The surface that the binder covers on its target, a bacterial DUF2251 domain-containing protein, is built mostly from β-strands, with nearby loops and a little helix. It offers greasy and aromatic side chains, charged groups of both signs, and strand backbone that a binder strand can pair with. Every structure and every verdict below is a computed prediction, and no affinity has been measured.

Target sequence: MTTEENLGNDDESFLIGEFSPDGKWCVTFEDNCETGYLYIQHINEKGETGDIFDHLWIYNQIMPPIRACKEVFILWNDDSTRACLIVDQECWGIFDLKSRRKLNAPRKDNVILEISFEVWEKGLDEKDGEKMKSVNDLNSLN
Starting binder, the first reference: MRYRFVIIKYIKGKPIVHEYDDVDDYKIKELDNGRVQIFLYDEDGRLLSSRRAENESDVELYPR

Computed backbone of the complex, before any changes:
């Protein structure tokens, strides 16, 4: 789904993204005017984006709306092993490709309780978050 | 490559440096609320980065 298709009602639908430094992955964040999702997609050797490999649900409704936020971007670490969503200096979701874990920030009512930056810096271990989809599922496509 | 982009942000007092050595073209789109969306493209026209920011002041570009 592209932002242009959602702009038919001119509501400033929200789509951002970032290729990993090694070029093998792309993480995107989309708000469809209600729900915020963070997606990760594999990039093939021709530089083409594959299907959505995995995702994180970030919120279902948020106040104030995401367009009221000042800064929203995807942060990758230098070795392309993890990426996160940063909203106004807060981490709202992490994909960790090394441990194969993913984690969204907890919510209390309609307020997101950020993931600490120390968690981002150390990465997710086997006790954090949820398991990402298997790389073997990706490699089993003949 | 036409540009090298450097974007430096401080998050919780820690510097985060985003360097893009492969930028061929860029766009800065002004949004309705006075904020911007920054798009960086490689030589193949592929979108390397898209981000929303309060303004363009934290972005440094260096022609190559």
């Amino acid at each position: 789904m592209t932002t242009e298709e959602n702009l038919g009602n001119d509501d400033e639908s929200f789509l951002i993204g970032e290729f990993s430094p090694d070029g093998k992955w792309c993480v995107t964040f989309e708000d469809n005017c209600e729900t915020g999702y963070l997606y990760i997609q594999h990039i093939n050797e021709k530089g083409e984006t594959g299907d959505i490999f995995d995702h994180l649900w970030i919120y279902n409704q948020i106040m104030p709306p995401i367009r009221a936020c000042k800064e929203v971007f995807i942060l990758w670490n230098d070795d392309s092993t993890r990426a996160c969503l940063i909203v106004d200096q807060e981490c709202w979701g992490i994909f960790d490709l090394k441990s194969r874990r993913k984690l969204n920030a907890p919510r209390k009512d309609n307020v997101i309780l950020e993931i600490s930056f120390e968690v981002w810096e150390k990465g997710l271990d086997e006790k954090d978050g949820e398991k990402m989809k298997s790389v073997n599922d990706l490699n089993s496509l003949n | 490559m036409r540009y090298r982009f450097v974007i430096i942000k401080y998050i919780k007092g820690k510097p985060i440096v985003h360097e893009y050595d492969d930028v061929d073209d860029y766009k800065i789109k002004e949004l309705d609320n006075g904020r911007v969306q920054i798009f960086l493209y490689d030589e193949d026209g592929r979108l390397l980065s898209s981000r929303r920011a309060e303004n363009e002041s934290d972005v440094e570009l260096y022609p190559r």

In the starting model, binder Leu48 and Ser50 pair through their backbones with target Phe19 and Gly17, while binder Arg52 and Glu54 pair the same way with target Val72 and Lys70. Binder Ile11 and Ile16 sit on a greasy patch that includes target Leu75, Ile86 and Phe117. Around this core, binder Lys9 forms a salt bridge with target Glu71, Lys12 with Glu114, and Arg51 with Glu18.

What happens in the mutant Arg35→Asp/Leu48→Phe, which changes two neighboring strands of the binder? It is predicted to leave binding about unchanged, so the reference stays. Arg35 hydrogen-bonds through its side chain to the backbone of target Arg67, Ala68 and Cys69 and lies along Lys70; the shorter Asp35 only grazes Cys69 and Lys70. Phe48 keeps the backbone pairing with target Phe19 and adds ring contact with it. Perhaps the gain at one position offsets the loss at the other, but the pair cannot show this.

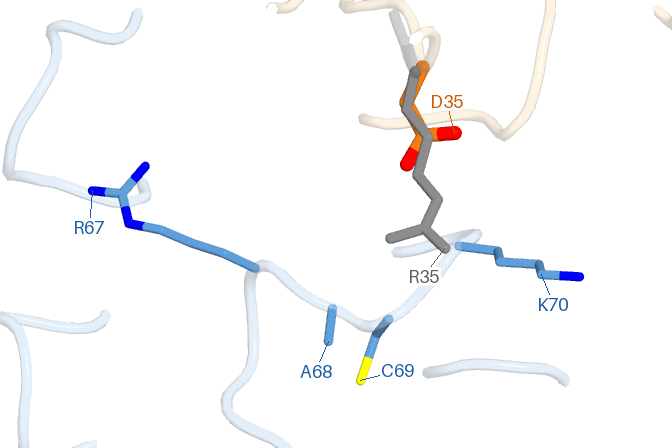
Close-up of Arg35→Asp, with the old side chain in gray, the new one in orange, and target residues Arg67, Ala68, Cys69 and Lys70 in blue. Dashes in these pictures mark polar contacts in a single prediction; the discussion ignores those that don't recur across predictions.

Binder Lys9 sits on the first strand, against target Glu71 and Phe73. What does Lys9→Asn do? This mutation is predicted to improve binding, and the mutant becomes the reference. Asn9 gives up the salt bridge with Glu71 and keeps contact with Phe73. Nearby, the backbone of binder Lys12 gains a hydrogen bond to target Gln89. The contacts explain the result only in part; one inference is that a smaller side chain suits this spot better than a long charged one.

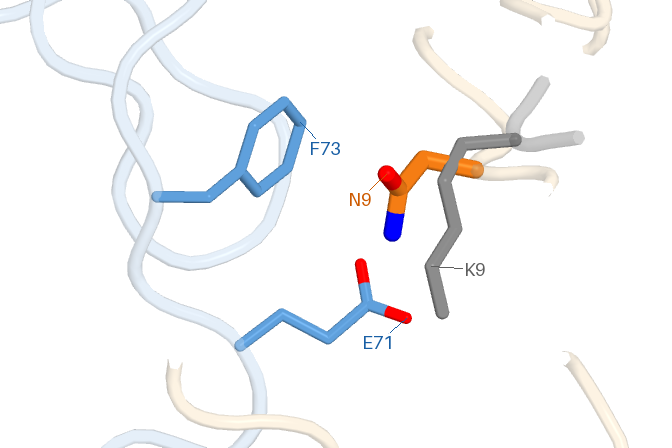
Close-up of Lys9→Asn beside target residues Glu71 and Phe73.

Now take Gln37→Lys/Arg52→Tyr, on two strands that face the target. Does the reference tolerate both? The mutant is computed to be strongly unfavorable, and the reference stands. Before the change, the side chain of Gln37 hydrogen-bonds to the backbone of target Leu15, and Arg52 lies on Phe14 while its backbone pairs with Val72. Afterward the model settles on no reliable placement, so there are no new contacts to read, and the pair alone cannot say which mutation matters more.

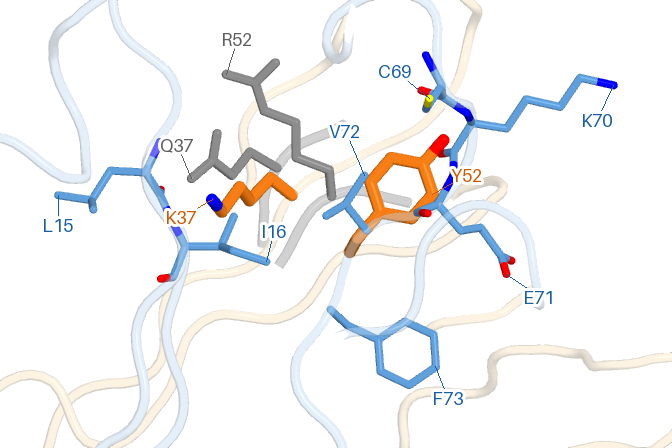
Close-up of Gln37→Lys and Arg52→Tyr, laid onto the earlier design's pose, with target residues Leu15, Ile16, Cys69, Lys70, Glu71, Val72 and Phe73.

What if Arg52→Tyr is made alone? It is expected to hurt, though less than the double mutant, and the reference is kept. Tyr52 still touches target Phe14, reaches Ile16 and keeps the backbone pairing with Val72. It also removes a positive charge that sat near target Arg67. Even so, binder Gln37 loses its hydrogen bond to the backbone of Leu15, which may be part of the cost. Since the double mutant fares worse still, Lys37 probably adds harm of its own.

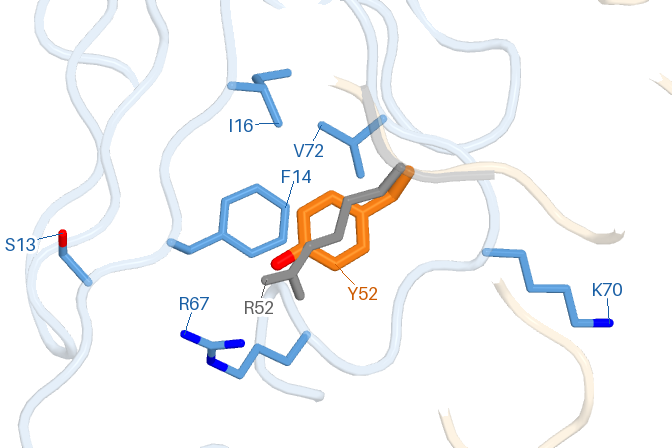
Close-up of Arg52→Tyr with target residues Ser13, Phe14, Ile16, Arg67, Lys70 and Val72.

Suppose position 37 becomes acidic and position 48 aromatic: how does Gln37→Glu/Leu48→Phe fare? Binding is predicted to improve, and both mutations enter the reference. Glu37 trades the hydrogen bond to the backbone of target Leu15 for contact with Phe14. Phe48 keeps its backbone pairing with Phe19 and now lies against that ring as well. Contact between two aromatic side chains is a plausible source of the gain, but the mutations arrive together, so neither can be given the credit.

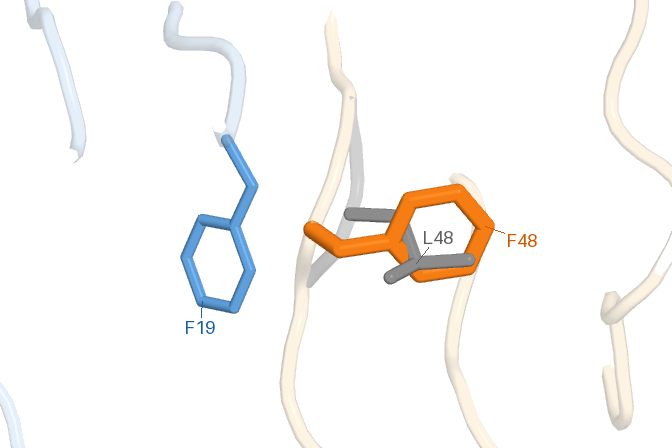
Close-up of Leu48→Phe beside target residue Phe19.

How does the reference respond to Ile11→Val/His18→Arg, a trimmed greasy side chain plus a new positive charge? It is computed to be neither favorable nor unfavorable, and the reference is unchanged. Val11 keeps its contact with target Phe117 but loses Phe73 and Ile86, as expected of a smaller side chain. Arg18 gives up the contact His18 had with Phe73 and only brushes its surroundings. Binder Ile16 gains contact with Leu75, which may compensate in part.

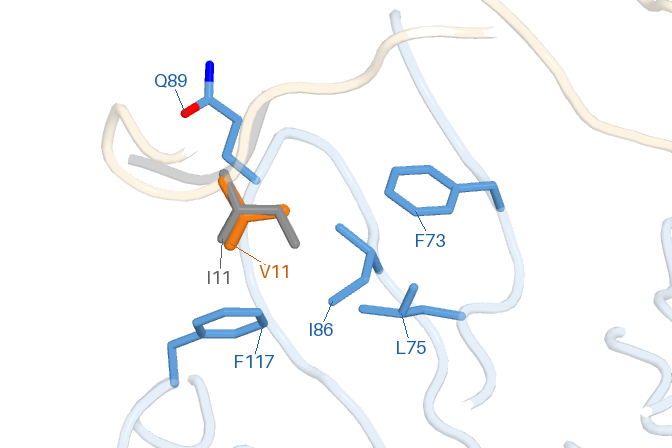
Close-up of Ile11→Val with target residues Phe73, Leu75, Ile86, Gln89 and Phe117.

Arg52→Tyr returns, now beside Glu37 and Phe48. Does the new setting matter? This time the mutant is predicted to bind about as well as the reference, which stays in place. Arg52 had hydrogen-bonded through its side chain to the backbone of target Ile66 and Cys69; Tyr52 makes one such bond, to Arg67, and keeps Phe14 and the pairing with Val72. Binder Glu37 now forms a salt bridge with target Arg67. That pairing of opposite charges may help cover the loss of Arg52.

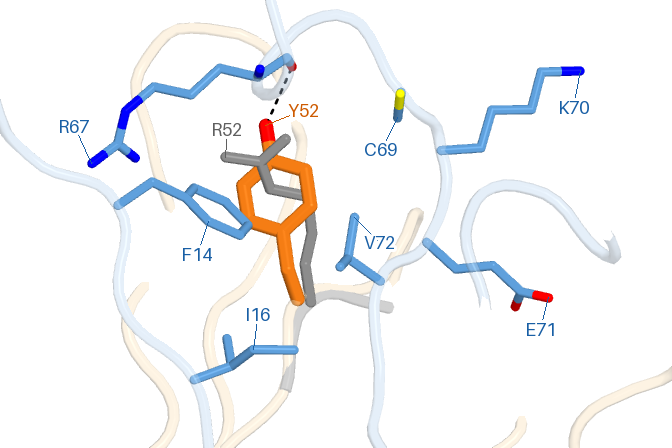
Close-up of Arg52→Tyr, with target residues Phe14, Ile16, Arg67, Cys69, Lys70, Glu71 and Val72.

What follows from Ile11→Glu/Ser50→Val, which puts a charge on the greasy patch and a branched side chain on the pairing strand? The mutant is expected to hurt badly, and the reference stays. Ile11 had rested on target Phe73, Ile86 and Phe117, while Ser50 had paired with Gly17 and touched Ile16. The mutant has no dependable modelled placement. A negative charge is a poor match for those greasy neighbors, a likely contributor, though Val50 may share the blame.

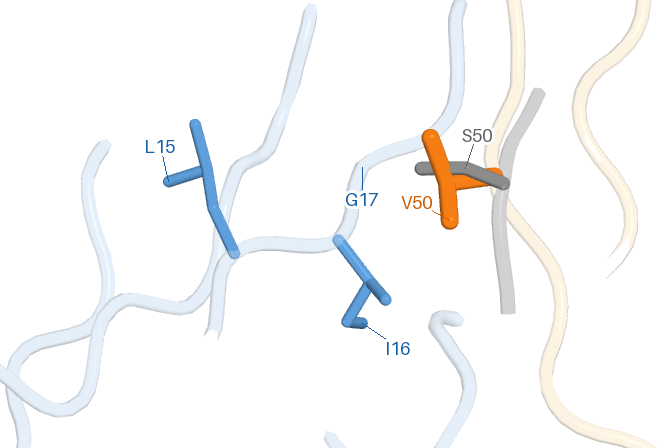
Close-up of Ser50→Val, laid onto the earlier design's pose, with target residues Leu15, Ile16 and Gly17.

Consider Asn9→Gly/Ile38→Leu, where position 9 loses its side chain and position 38 has no steady contact with the target. Is that a loss? On the contrary, the mutant is predicted to improve binding and becomes the reference. Asn9 had hydrogen-bonded to target Glu71 and touched Phe73; Gly9 only skims them. Next to it, the backbone of binder Tyr10 gains a hydrogen bond to Glu71, its ring meets Gln89, and Lys12 pairs with Gln89 through the backbone. Removing bulk at position 9 may allow this closer fit, but Leu38 came along and its share is unknown.

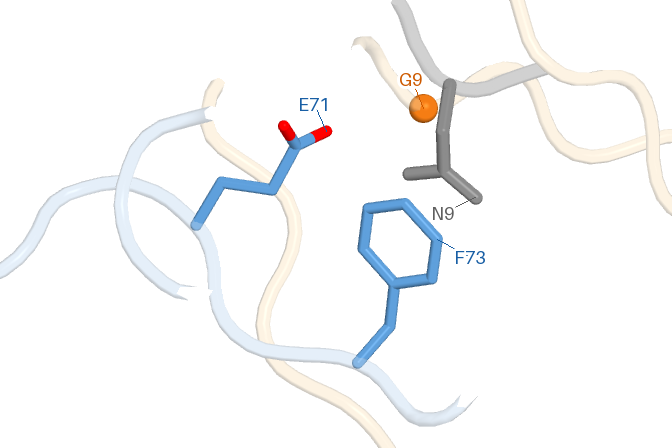
Close-up of Asn9→Gly beside target residues Glu71 and Phe73.

How does the reference take Gly9→Met/Arg52→Asp? Very poorly: the mutant is computed to be strongly unfavorable, and the reference holds. Arg52 had lain along target Phe14, Arg67 and Lys70, with side-chain hydrogen bonds to the backbone of Ile66 and Cys69. With both mutations in place, no trustworthy pose emerges. Asp52 is too short to repeat that reach, and Met9 restores bulk at position 9; either could be responsible.

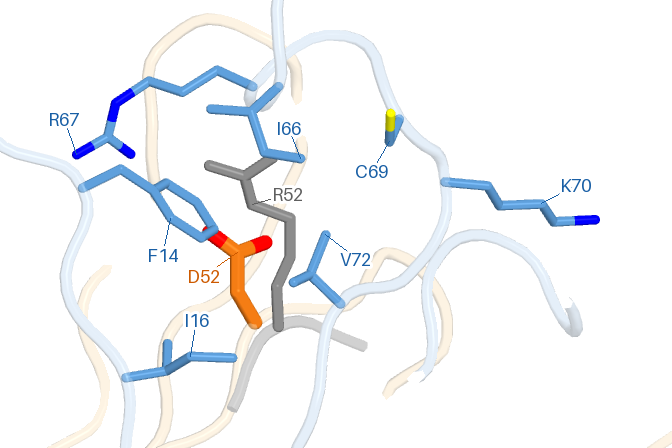
Close-up of Arg52→Asp with target residues Phe14, Ile16, Ile66, Arg67, Cys69, Lys70 and Val72.

Binder Glu54 sits just past the last strand, facing target Lys70. What does Glu54→Ile do by itself? It is predicted to impair binding severely, so the reference remains. Glu54 had joined Lys70 by a salt bridge, by contact and by backbone pairing; Ile54 merely grazes Lys70 and Glu71. Binder Arg35 also loses its hydrogen bond to the backbone of Arg67, and Glu37 its contact with Phe14. A neutral, greasy side chain cannot answer the lysine's charge, which probably accounts for much of the damage.

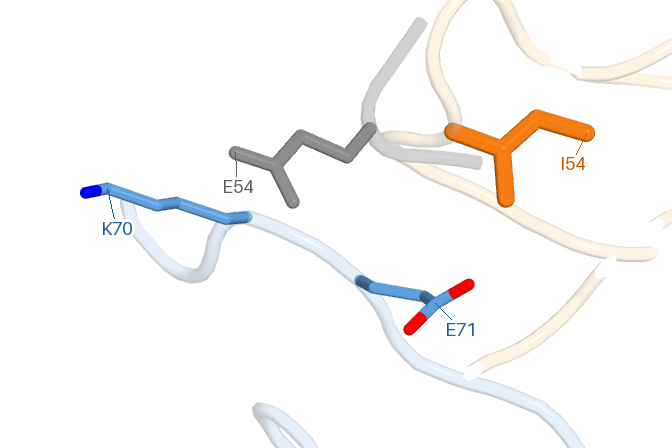
Close-up of Glu54→Ile beside target residues Lys70 and Glu71.

Can two positive charges go at once, as in Lys12→Leu/Arg51→Ser? The mutant is expected to hurt a great deal, and the reference is retained. Lys12 had formed a salt bridge with target Glu114 and paired with Gln89; Leu12 keeps only a backbone hydrogen bond to Gln89. Ser51 still touches Phe73, as Arg51 did. The lost charge pair with Glu114 is the most visible change, but the two mutations are not separated.

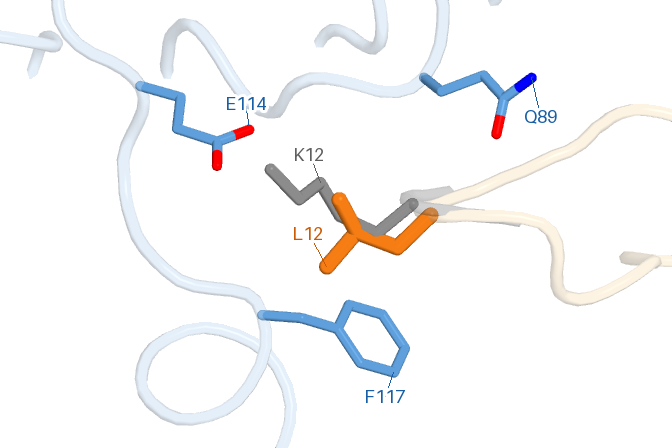
Close-up of Lys12→Leu with target residues Gln89, Glu114 and Phe117.

What about Lys27→Ser, on a binder strand with no steady contact with the target? Binding is predicted to stay about the same, and so does the reference. Neither side chain makes a lasting contact, which fits the flat result.

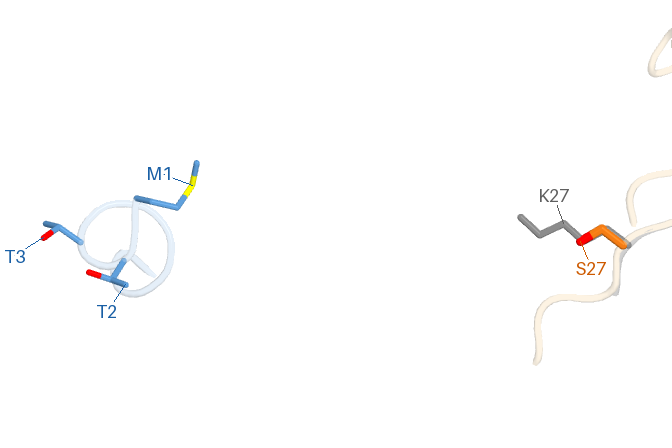
Close-up of Lys27→Ser with target residues Met1, Thr2 and Thr3.

Does a larger ring help in Tyr10→Trp? The mutation is computed to make little difference, and the reference is not replaced. Trp10 keeps both the backbone hydrogen bond to target Glu71 and the contact with Gln89, though binder Ile16 loses touch with Leu75. One aromatic side chain seems able to stand in for the other here.

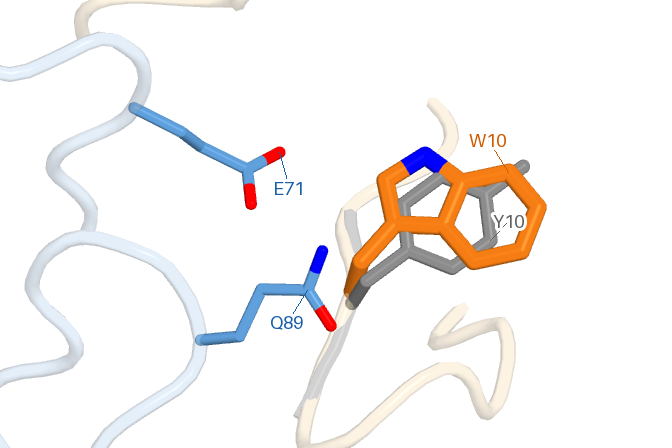
Close-up of Tyr10→Trp beside target residues Glu71 and Gln89.

Ile11→Val reappears, this time with Ala53→Gly. What is the verdict? The mutant is predicted to impair binding, and the reference stays. Val11 still meets target Ile86 and Phe117, and position 53 barely contacts the target before or after. The losses lie nearby: binder Lys12 leaves Glu114, and Ile16 leaves Leu75. These contacts do not show which mutation is at fault.

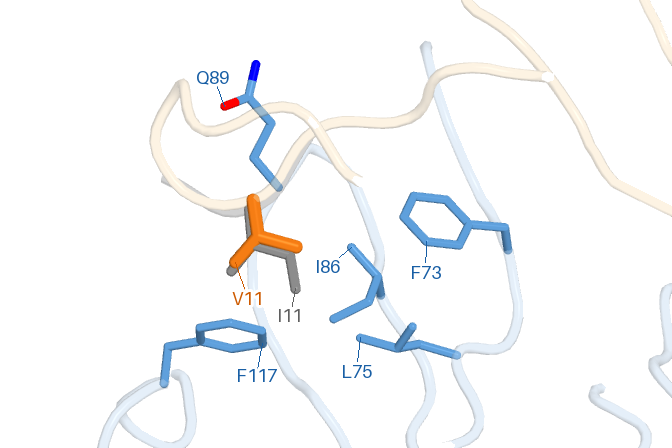
Close-up of Ile11→Val with target residues Phe73, Leu75, Ile86, Gln89 and Phe117.

Would Gly9→Lys, which brings back a charge facing target Glu71, be useful? It is expected to hurt, and Gly9 stays in the reference. Lys9 does regain its salt bridge with Glu71. However, binder Tyr10 loses its backbone hydrogen bond to Glu71 and its contact with Gln89, and Lys12 loses its backbone pairing with Gln89. The long side chain seems to cost its neighbors more than its charge returns.

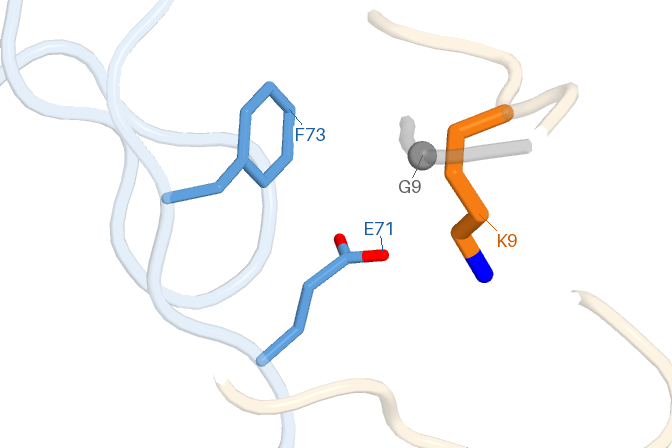
Close-up of Gly9→Lys beside target residues Glu71 and Phe73.

How does Lys12→Leu/Ser50→Met compare with the reference? It is computed to be unfavorable, and nothing is carried forward. Leu12 keeps its backbone bonds to target Gln89 but loses the salt bridge with Glu114. Met50 gains contact with Leu15 and Ile16 and keeps the backbone pairing with Gly17, while the side-chain hydrogen bond of Ser50 disappears. The extra greasy contact evidently does not make up for everything lost, the charge pair perhaps included.

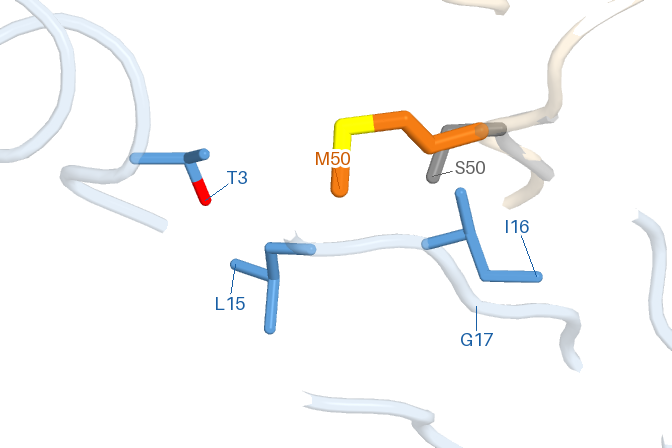
Close-up of Ser50→Met with target residues Thr3, Leu15, Ile16 and Gly17.

Finally, what of Tyr20→Lys/Arg51→Ala? This mutant, too, is predicted to impair binding, and the reference stands. Lys20 replaces the hydrogen bond and ring contact of Tyr20 with a salt bridge to the same target residue, Glu18. Ala51 still touches Phe73, though with a much smaller side chain. The contacts don't clearly explain the loss, and the two mutations remain entangled.

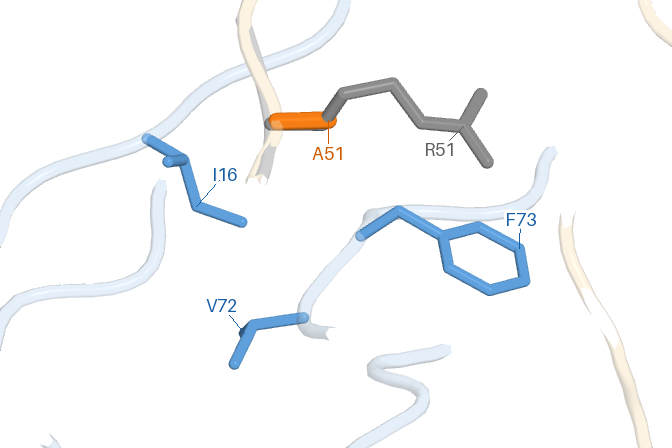
Close-up of Arg51→Ala with target residues Ile16, Val72 and Phe73.

The best design overall is therefore the mutant that brought in Gly9 and Leu38, which also carries Glu37 and Phe48. It is predicted to bind far better than the starting binder, and its modelled interface is a confident one.

Final binder: MRYRFVIIGYIKGKPIVHEYDDVDDYKIKELDNGRVELFLYDEDGRLFSSRRAENESDVELYPR

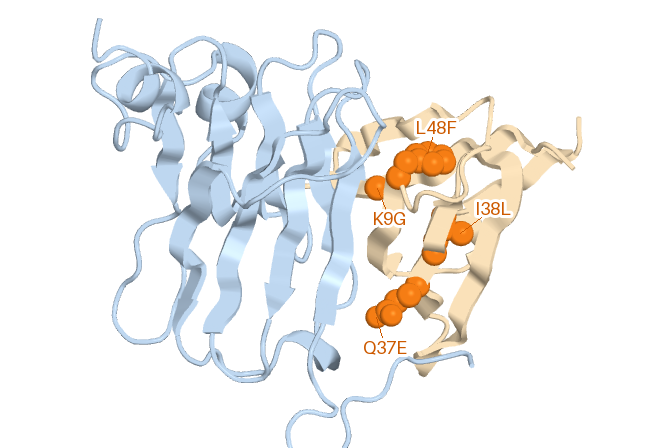
The whole final complex, with the target in pale blue, the binder in pale orange, and the side chains that differ from the start as orange spheres.

What, then, do the predictions favor against this target? At position 9, they favor little or no side chain: Asn improves on Lys, Gly comes with a further gain, and restoring Lys hurts. At position 54, an acidic side chain should face target Lys70, since Ile alone is very costly. Position 52 suits Arg, which reaches the backbone around target Cys69; Tyr ranges from harmful to neutral depending on its surroundings, and Asp fails in company with Met9. Glu37 and Phe48, beside target Phe14 and Phe19, are favored as a pair, while Lys37 looks harmful.

Other lessons are less certain because the mutations came in pairs. Lys12 probably belongs opposite target Glu114, as both mutants with Leu12 lose. Position 11 should stay greasy: Val is neutral in one pair and harmful in another, and the pair containing Glu fails badly. Ser50 looks best left small and polar beside target Gly17, since the pairs with Val and Met both lose. Tyr10 accepts Trp, and Lys27, away from the interface, accepts Ser. Above all, avoid bulk at position 9 and the loss of the acid at position 54, and do not count on a new salt bridge or greasy contact to repay what its neighbors lose.